Q: What stands out at this site on the target, a bacterial DUF1579 domain-containing protein?

A: An arginine, whose long, charged side chain sits beside a patch of leucine and valines on the target's strands.

Q: The target sequence is: MRKILTGIILIFSITTLVAQDATCTCCTEAHSEFDFWIGNWDVTLPNGAKAGENTITKEQGGCVIKESWTSANGNFTGTSYNFYDTNTKQWEQLWLDVAGTILKLKGERIDNQMILRSDPAVQEDGTIRVQQISYTLNEDGSIRQLWEVLQDEVAVSVLFDGMYKKKI

The starting 78-residue minibinder is: ITALELHKMVMDALQKGDLALIRKAMRAVQAQLDALDASGGDSDDDADSYSMGELEYFYDPLSESLAIAKAASGDDSD

In silico complex, binder last:
């Protein structure tokens, strides 16, 4: 019984290098780590009151995630730009708002959370304060945004605690 | 006080954790709550005011920050 085809064995000694898709600069897995935040959201406070609405869009060919926040009363608005820096391998956020606040954050995706922190600020008494925002993706697709002041790695203040649910 | 001025006052107090700033922010929140109660629970000028629920929420983080600031201000508590 001779069923061995010699021609089959020569198949593929040189076919291992195939360029698949080199045209999308920001389509890597790392660039998709914050995609769970994309959408149009209603945001509520822990007591059930409406906090506002947030529109999150992926822009610049996937290189930027843009936030457009409007508070429930309509008078407070803000914008953020979010991006993955391939040189540092960190996510960054620049937040800007109508109150003149500038917040610059850096961090990373850890499991179901995006965790971003400000640079440390040394207080007059020598303690160190850091602002942290965590975005936690829940199994039902909702997101909790928790913005805190940390002092020596301990939360000492909550600046915002909001639950995101997709707009119908 | 405007909604934007109240926002800035609350955020400044929460960010700094200073006793005087926290107390000032809590008084400003209470004044807005009292004004809203006097007007029947809703502001006729929604574009320039917080809702009852938003104002009530501010008390939670401000109260927590107040307790922490009191403990840090030299109260050994033990």
């Amino acid at each position: 019984m001779r069923k061995i085809l010699t021609g089959i064995i020569l198949i593929f000694s040189i076919t291992t290098l195939v360029a698949q898709d080199a045209t999308c600069t920001c389509c890597t897995e790392a660039h998709s780590e914050f995609d769970f935040w994309i959408g149009n959201w209603d945001v509520t406070l822990p007591n059930g009151a409406k906090a506002g609405e947030n529109t999150i869009t992926k822009e610049q060919g996937g290189c930027v995630i843009k936030e457009s926040w409007t508070s429930a009363n309509g008078n407070f608005t803000g914008t953020s730009y979010n991006f993955y820096d391939t040189n540092t391998k960190q996510w960054e956020q620049l937040w800007l708002d109508v109150a003149g606040t500038i917040l610059k954050l850096k961090g990373e995706r850890i499991d179901n959370q995006m965790i971003l922190r400000s640079d440390p600020a040394v207080q007059e008494d020598g303690t160190i304060r850091v602002q942290q925002i965590s975005y936690t993706l829940n199994e039902d697709g909702s997101i909790r945004q928790l913005w805190e002041v940390l002092q020596d790695e301990v939360a000492v203040s909550v600046l915002f605690d909001g639950m995101y649910k997709k707009k119908i | 006080i405007t909604a934007l001025e109240l926002h800035k006052m609350v955020m400044d107090a929460l960010q700094k954790g200073d006793l005087a700033l926290i107390r000032k922010a809590m008084r400003a929140v209470q004044a807005q709550l009292d004004a809203l109660d006097a007007s029947g629970g809703d502001s006729d000028d929604d574009a320039d005011s917080y809702s009852m629920g938003e104002l009530e929420y501010f008390y939670d983080p401000l109260s927590e920050s107040l307790a922490i600031a009191k403990a840090a201000s030299g109260d050994d508590s033990d």

How are mutants judged?

A: Against the template, the best design so far. Every structure and shift in binding here is computed rather than measured. Changed residues are the binder's, and the partners they touch are the target's.

Q: Loop residue Tyr50 grazes Asn73, and Ile68 in helix 3 rests on Val156. What happens with Tyr50→Ala + Ile68→Met?

A: Binding likely drops sharply. No reliable pose emerges, so contacts cannot explain why.

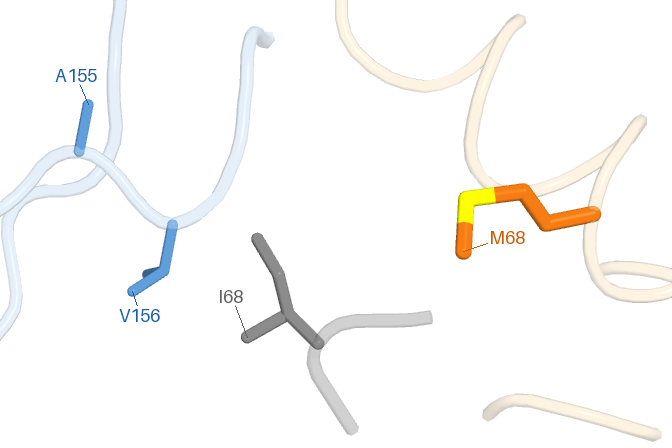
Ile68→Met laid onto the template's pose near target Ala155 and Val156, with the old side chain gray, the new orange and target residues blue. The close-ups each come from a single predicted structure, whose polar contacts are dashed; the discussion ignores those that don't recur across predictions.

Q: In helix 1, Met11 and Leu14 lie against Leu159, and Leu14's backbone hydrogen-bonds to Ser157. Tyr57 in helix 3 covers Leu45 and Pro46. Does Met11→Ala + Leu14→Ile + Tyr57→Ala improve or spoil binding?

A: It is predicted to spoil it badly, leaving no dependable pose. The alanines plausibly remove too much nonpolar surface.

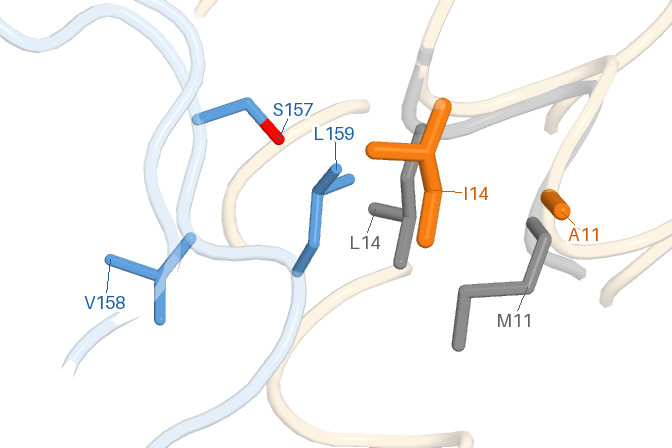
Leu14→Ile + Met11→Ala beside target Ser157, Val158 and Leu159.

Q: Loop residue Ala47 hydrogen-bonds to Asn75 through its backbone. Leu14→Arg + Ala47→Gln + Tyr50→Phe: good idea or bad?

A: Bad; predicted affinity plunges, and the binder's placement is uncertain. Arginine may fit poorly against Leu159, but its effect isn't isolated.

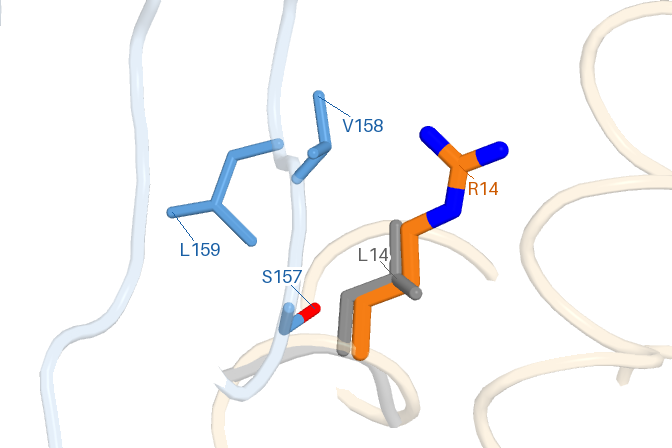
Leu14→Arg beside target Ser157, Val158 and Leu159.

Q: Loop residue Ser49 brushes Asn73. What consequence does Leu14→Ile + Ser49→Ala + Tyr57→Phe have?

A: Modelled binding becomes much weaker, with no trustworthy pose. These changes only move a branch and remove hydroxyls, so fine detail may matter.

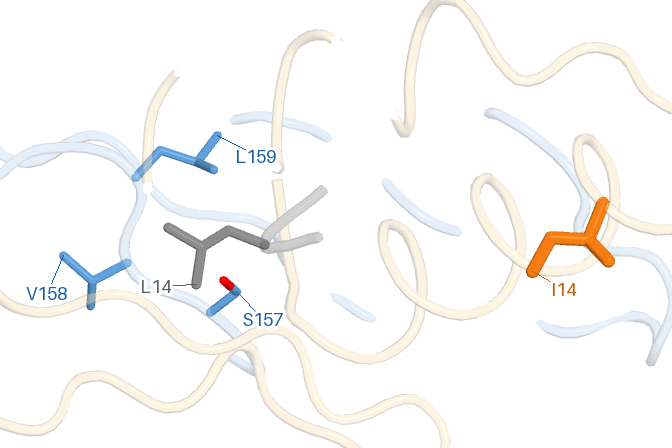
Leu14→Ile laid onto the template's pose near target Ser157 and Leu159.

Q: Ala3 in helix 1 skims Asn73, loop residue Gly17 skims Arg129, and Glu54 in helix 3 lightly touches the patch around Leu45 and Ala51. Should we expect improvement from Ala3→Tyr + Gly17→Asn + Glu54→Tyr?

A: No, expect a decline. Tyr3 meets Asn75, but Tyr54 hardly reaches Ser71. The binder loses Gln15's backbone bond to Arg129 and Pro61's packing against Val158, which may outweigh the gain.

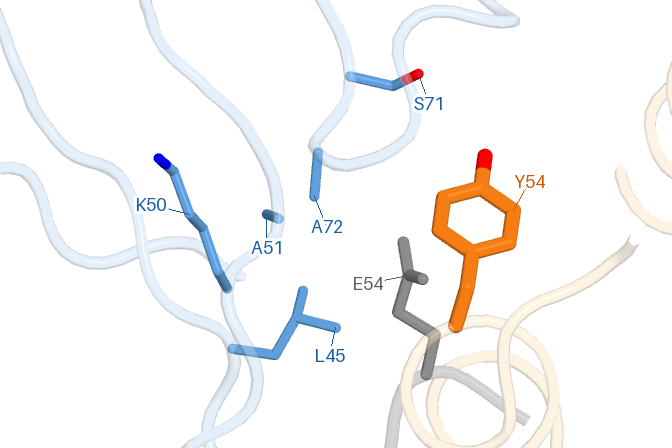
Glu54→Tyr near target Leu45, Ala51 and Ser71.

Q: His7 in helix 1 leans on Phe76. Does His7→Ile + Ala47→Asn + Glu54→Leu undermine the template or build on it?

A: It severely undermines predicted binding. Ile7 finds no steady partner, although binder Leu4 now reaches Phe76 and Tyr57 bonds to Asp161's backbone. Losing the ring at position 7 may contribute.

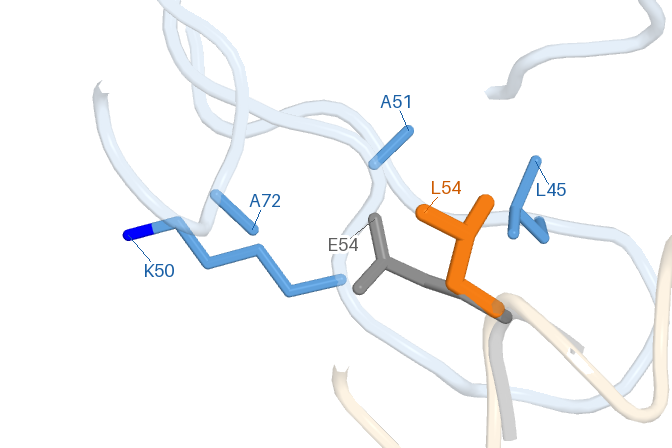
Glu54→Leu near target Leu45, Lys50 and Ala51.

Q: Ile1, at the binder's tip, has no steady partner. Gln15 in helix 1 touches Leu159 besides bonding to Arg129. What happens with Ile1→Met + Gln15→Leu?

A: Binding likely goes up, and this mutant becomes the template. Leu15 keeps both contacts and also packs against Gln131. Met1 stays unengaged, so a nonpolar side chain suiting this patch is the likelier explanation, though it isn't isolated.

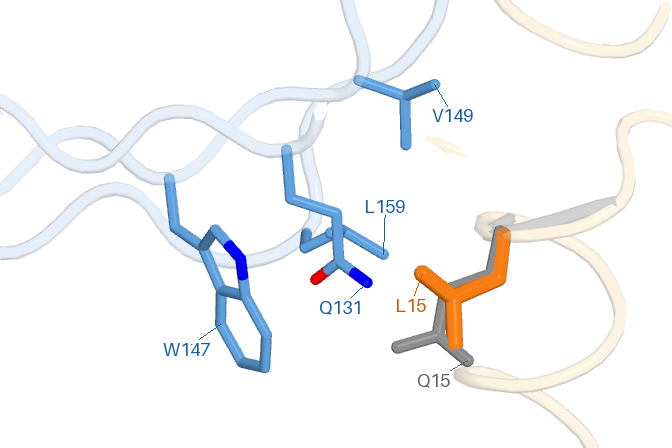
Gln15→Leu among target Gln131, Trp147, Val149 and Leu159.

Q: Loop residue Asp46 makes no lasting contact, while His7 and Ile68 meet Phe76 and Val156. Does His7→Phe + Asp46→Gln + Ile68→Tyr tend to help or harm?

A: It harms predicted binding. Phe7 and Tyr68 keep those partners, and Tyr68 adds a hydrogen bond to Gln151, so the contacts leave the decline unexplained.

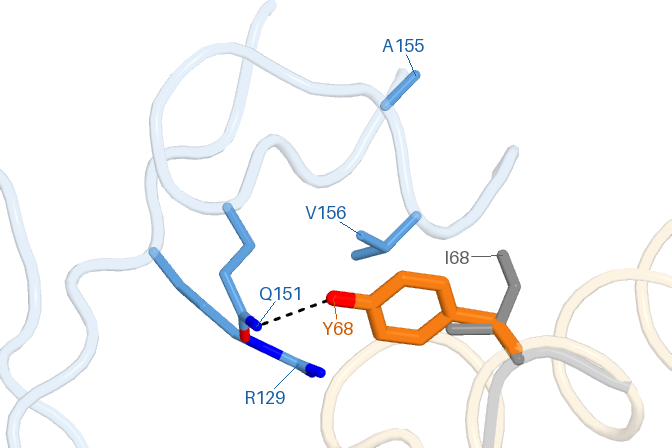
Ile68→Tyr near target Gln151 and Val156.

Q: In this template Gly17 still skims Arg129, and Ser49's backbone bonds to Asn73. Gly17→Leu + Ser49→Gly: good idea or bad?

A: Neither, really. Computed binding holds about steady, and the template stays. Leu17 nestles against Arg129, Val156 and Ser157, and binder Ser65 bonds to Ser157, but Leu15 loses its bond to Arg129. The gains and loss may cancel.

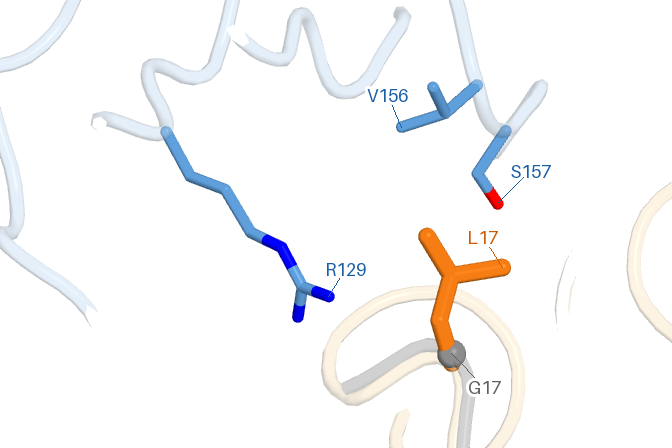
Gly17→Leu beside target Arg129, Val156 and Ser157.

Q: In helix 3, Gly53's backbone bonds to Asn47, and Ser65 grazes Val156 and Ser157. What follows from Gly53→Phe + Glu54→Arg + Ser65→Arg?

A: Predicted binding becomes far weaker, without a convincing pose. Three bulky side chains may crowd this face of the helix.

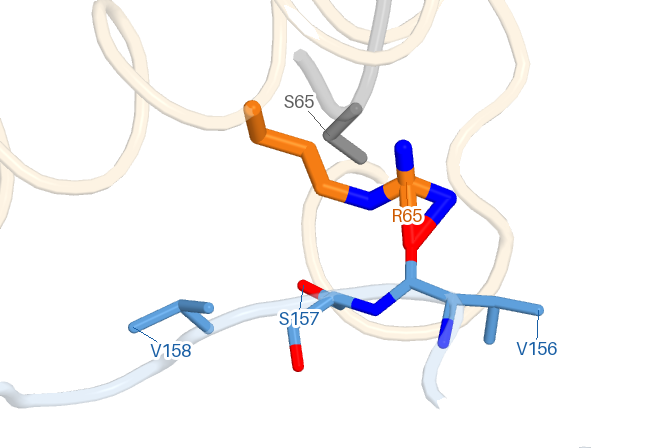
Ser65→Arg near target Val156, Ser157 and Val158.

Q: Leu15 sits against Gln131 and Leu159, and Tyr57 against Leu45 and Pro46. Should we expect improvement from Leu15→Trp + Tyr57→Gln?

A: No, expect a steep decline. Trp15 spreads over Ala121, Arg129, Gln131 and Val149 but no longer packs against Leu159. Gln57 keeps Leu45 and bonds to Asn47's backbone but gives up Pro46. The new contacts apparently cannot replace the old.

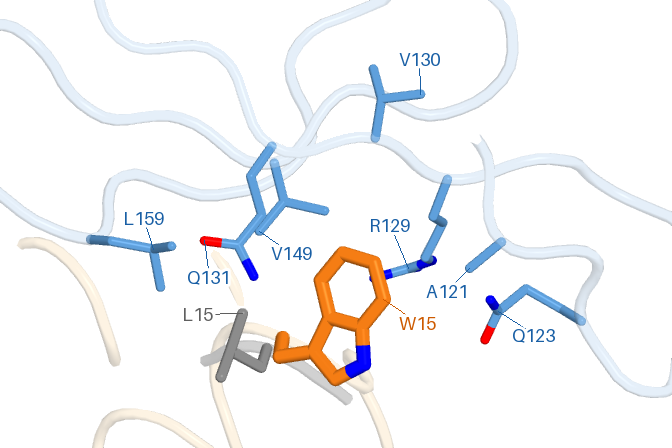
Leu15→Trp among target Ala121, Arg129, Gln131 and Val149.

Q: Glu56 in helix 3 just reaches Asn47, as Gly17 does Arg129. Does Gly17→Asp + Glu56→Gln build on the template or undermine it?

A: It greatly undermines modelled binding. Asp17 forms a salt bridge with Arg129, and Tyr57 bonds to Asp161's backbone, so contacts don't account for it. Stripping water from the charges may cost more than pairing them returns.

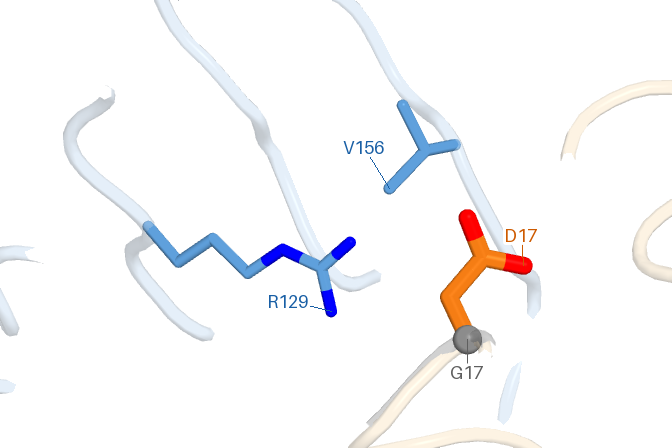
Gly17→Asp beside target Arg129 and Val156.

Q: Leu14 and Leu15 both press on Leu159. What happens with Leu14→Glu + Leu15→Ala?

A: Binding likely goes down. Glu14 holds on to Ser157 and Leu159, but Ala15 only brushes its neighbours. Binder Met11 loses packing with Trp147, and Pro61 with Val158. Thinner nonpolar coverage is a plausible cause.

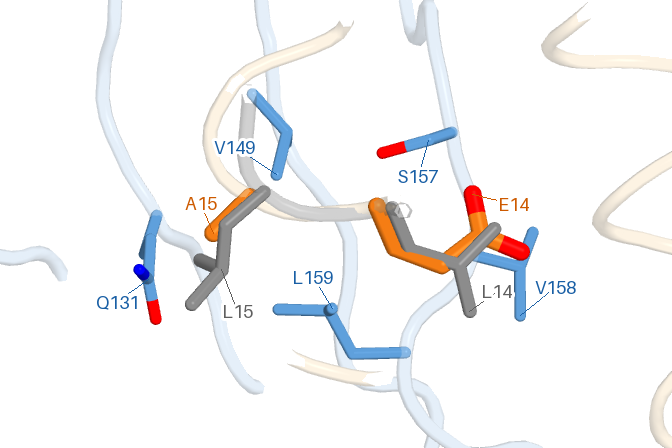
Leu14→Glu + Leu15→Ala near target Gln131, Ser157 and Leu159.

Q: Lys8 in helix 1 rests on Ala99, and Tyr57 on Leu45 and Pro46. What consequence does Lys8→Arg + Tyr57→Gln have?

A: Computed binding becomes much weaker. Arg8 keeps Ala99, but Gln57 retains only Leu45, and binder Pro61 slips off Val158. That again suggests the aromatic ring matters, since such rings stack well on proline.

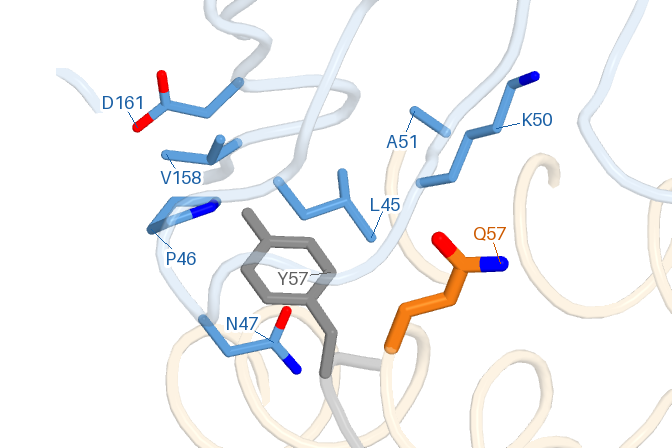
Tyr57→Gln near target Leu45, Pro46 and Val158.

Q: Lys16 in helix 1 bonds to Arg129 through its backbone. In helix 3, Glu54 skims Leu45 and Ala51, and Pro61 lies on Val158. Should we expect improvement from Lys16→Gln + Glu54→Tyr + Pro61→Asn?

A: Yes, improvement is expected, and this becomes the template. Tyr54 settles on Leu45 and Ala51, and Asn61 hydrogen-bonds to Val158's backbone, while Gln16 only grazes Arg129. Binder Tyr50 now packs against Asn73, and Tyr57 bonds to Asp161's backbone. Tyr54 also appears in an earlier losing mutant, so its fit probably depends on accompanying changes, perhaps the removal of proline from its helix.

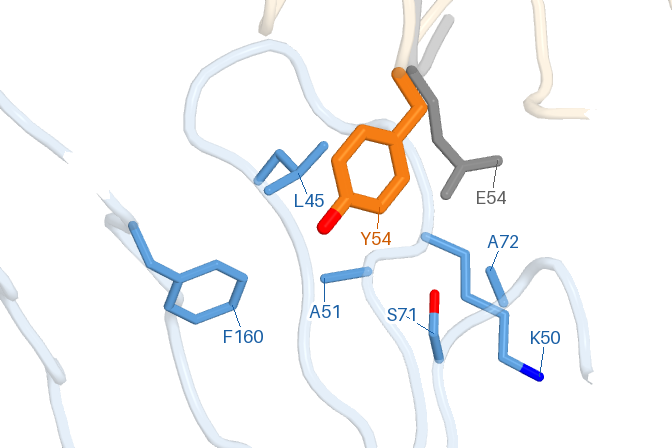
Glu54→Tyr among target Leu45, Ala51 and Phe160.

Q: Which design is best overall?

A: The one carrying Ile1→Met + Gln15→Leu + Lys16→Gln + Glu54→Tyr + Pro61→Asn. It is predicted to bind far better than the start, with a confidently modelled interface.

Its sequence is: MTALELHKMVMDALLQGDLALIRKAMRAVQAQLDALDASGGDSDDDADSYSMGYLEYFYDNLSESLAIAKAASGDDSD

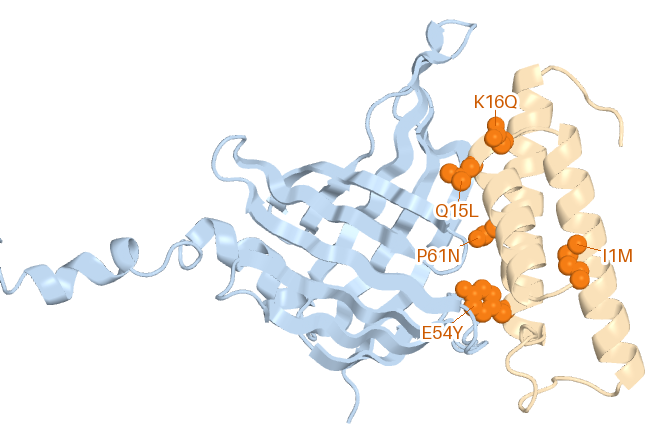
The final complex, target pale blue and binder pale orange, with side chains that differ from the start as orange spheres.

Q: What does this target want from a binder?

A: The predictions favor nonpolar cover for target Leu159 from binder Met11, Leu14 and Leu15, with backbone bonds to Ser157 and Arg129. They favor Tyr57 over target Leu45 and Pro46, and Tyr54 on Leu45 and Ala51 in company with Asn61, whose amide can bond to the target's strand. The best design also keeps His7 on Phe76, tiny Gly53 by Asn47 and Ile68 on Val156.

Because the changes come in groups, lessons about single positions are tentative. Still, the predictions argue against replacing binder Leu14 or Tyr57, making position 15 much smaller or larger, or chasing a salt bridge to target Arg129. Extra contacts alone do not ensure stronger predicted binding.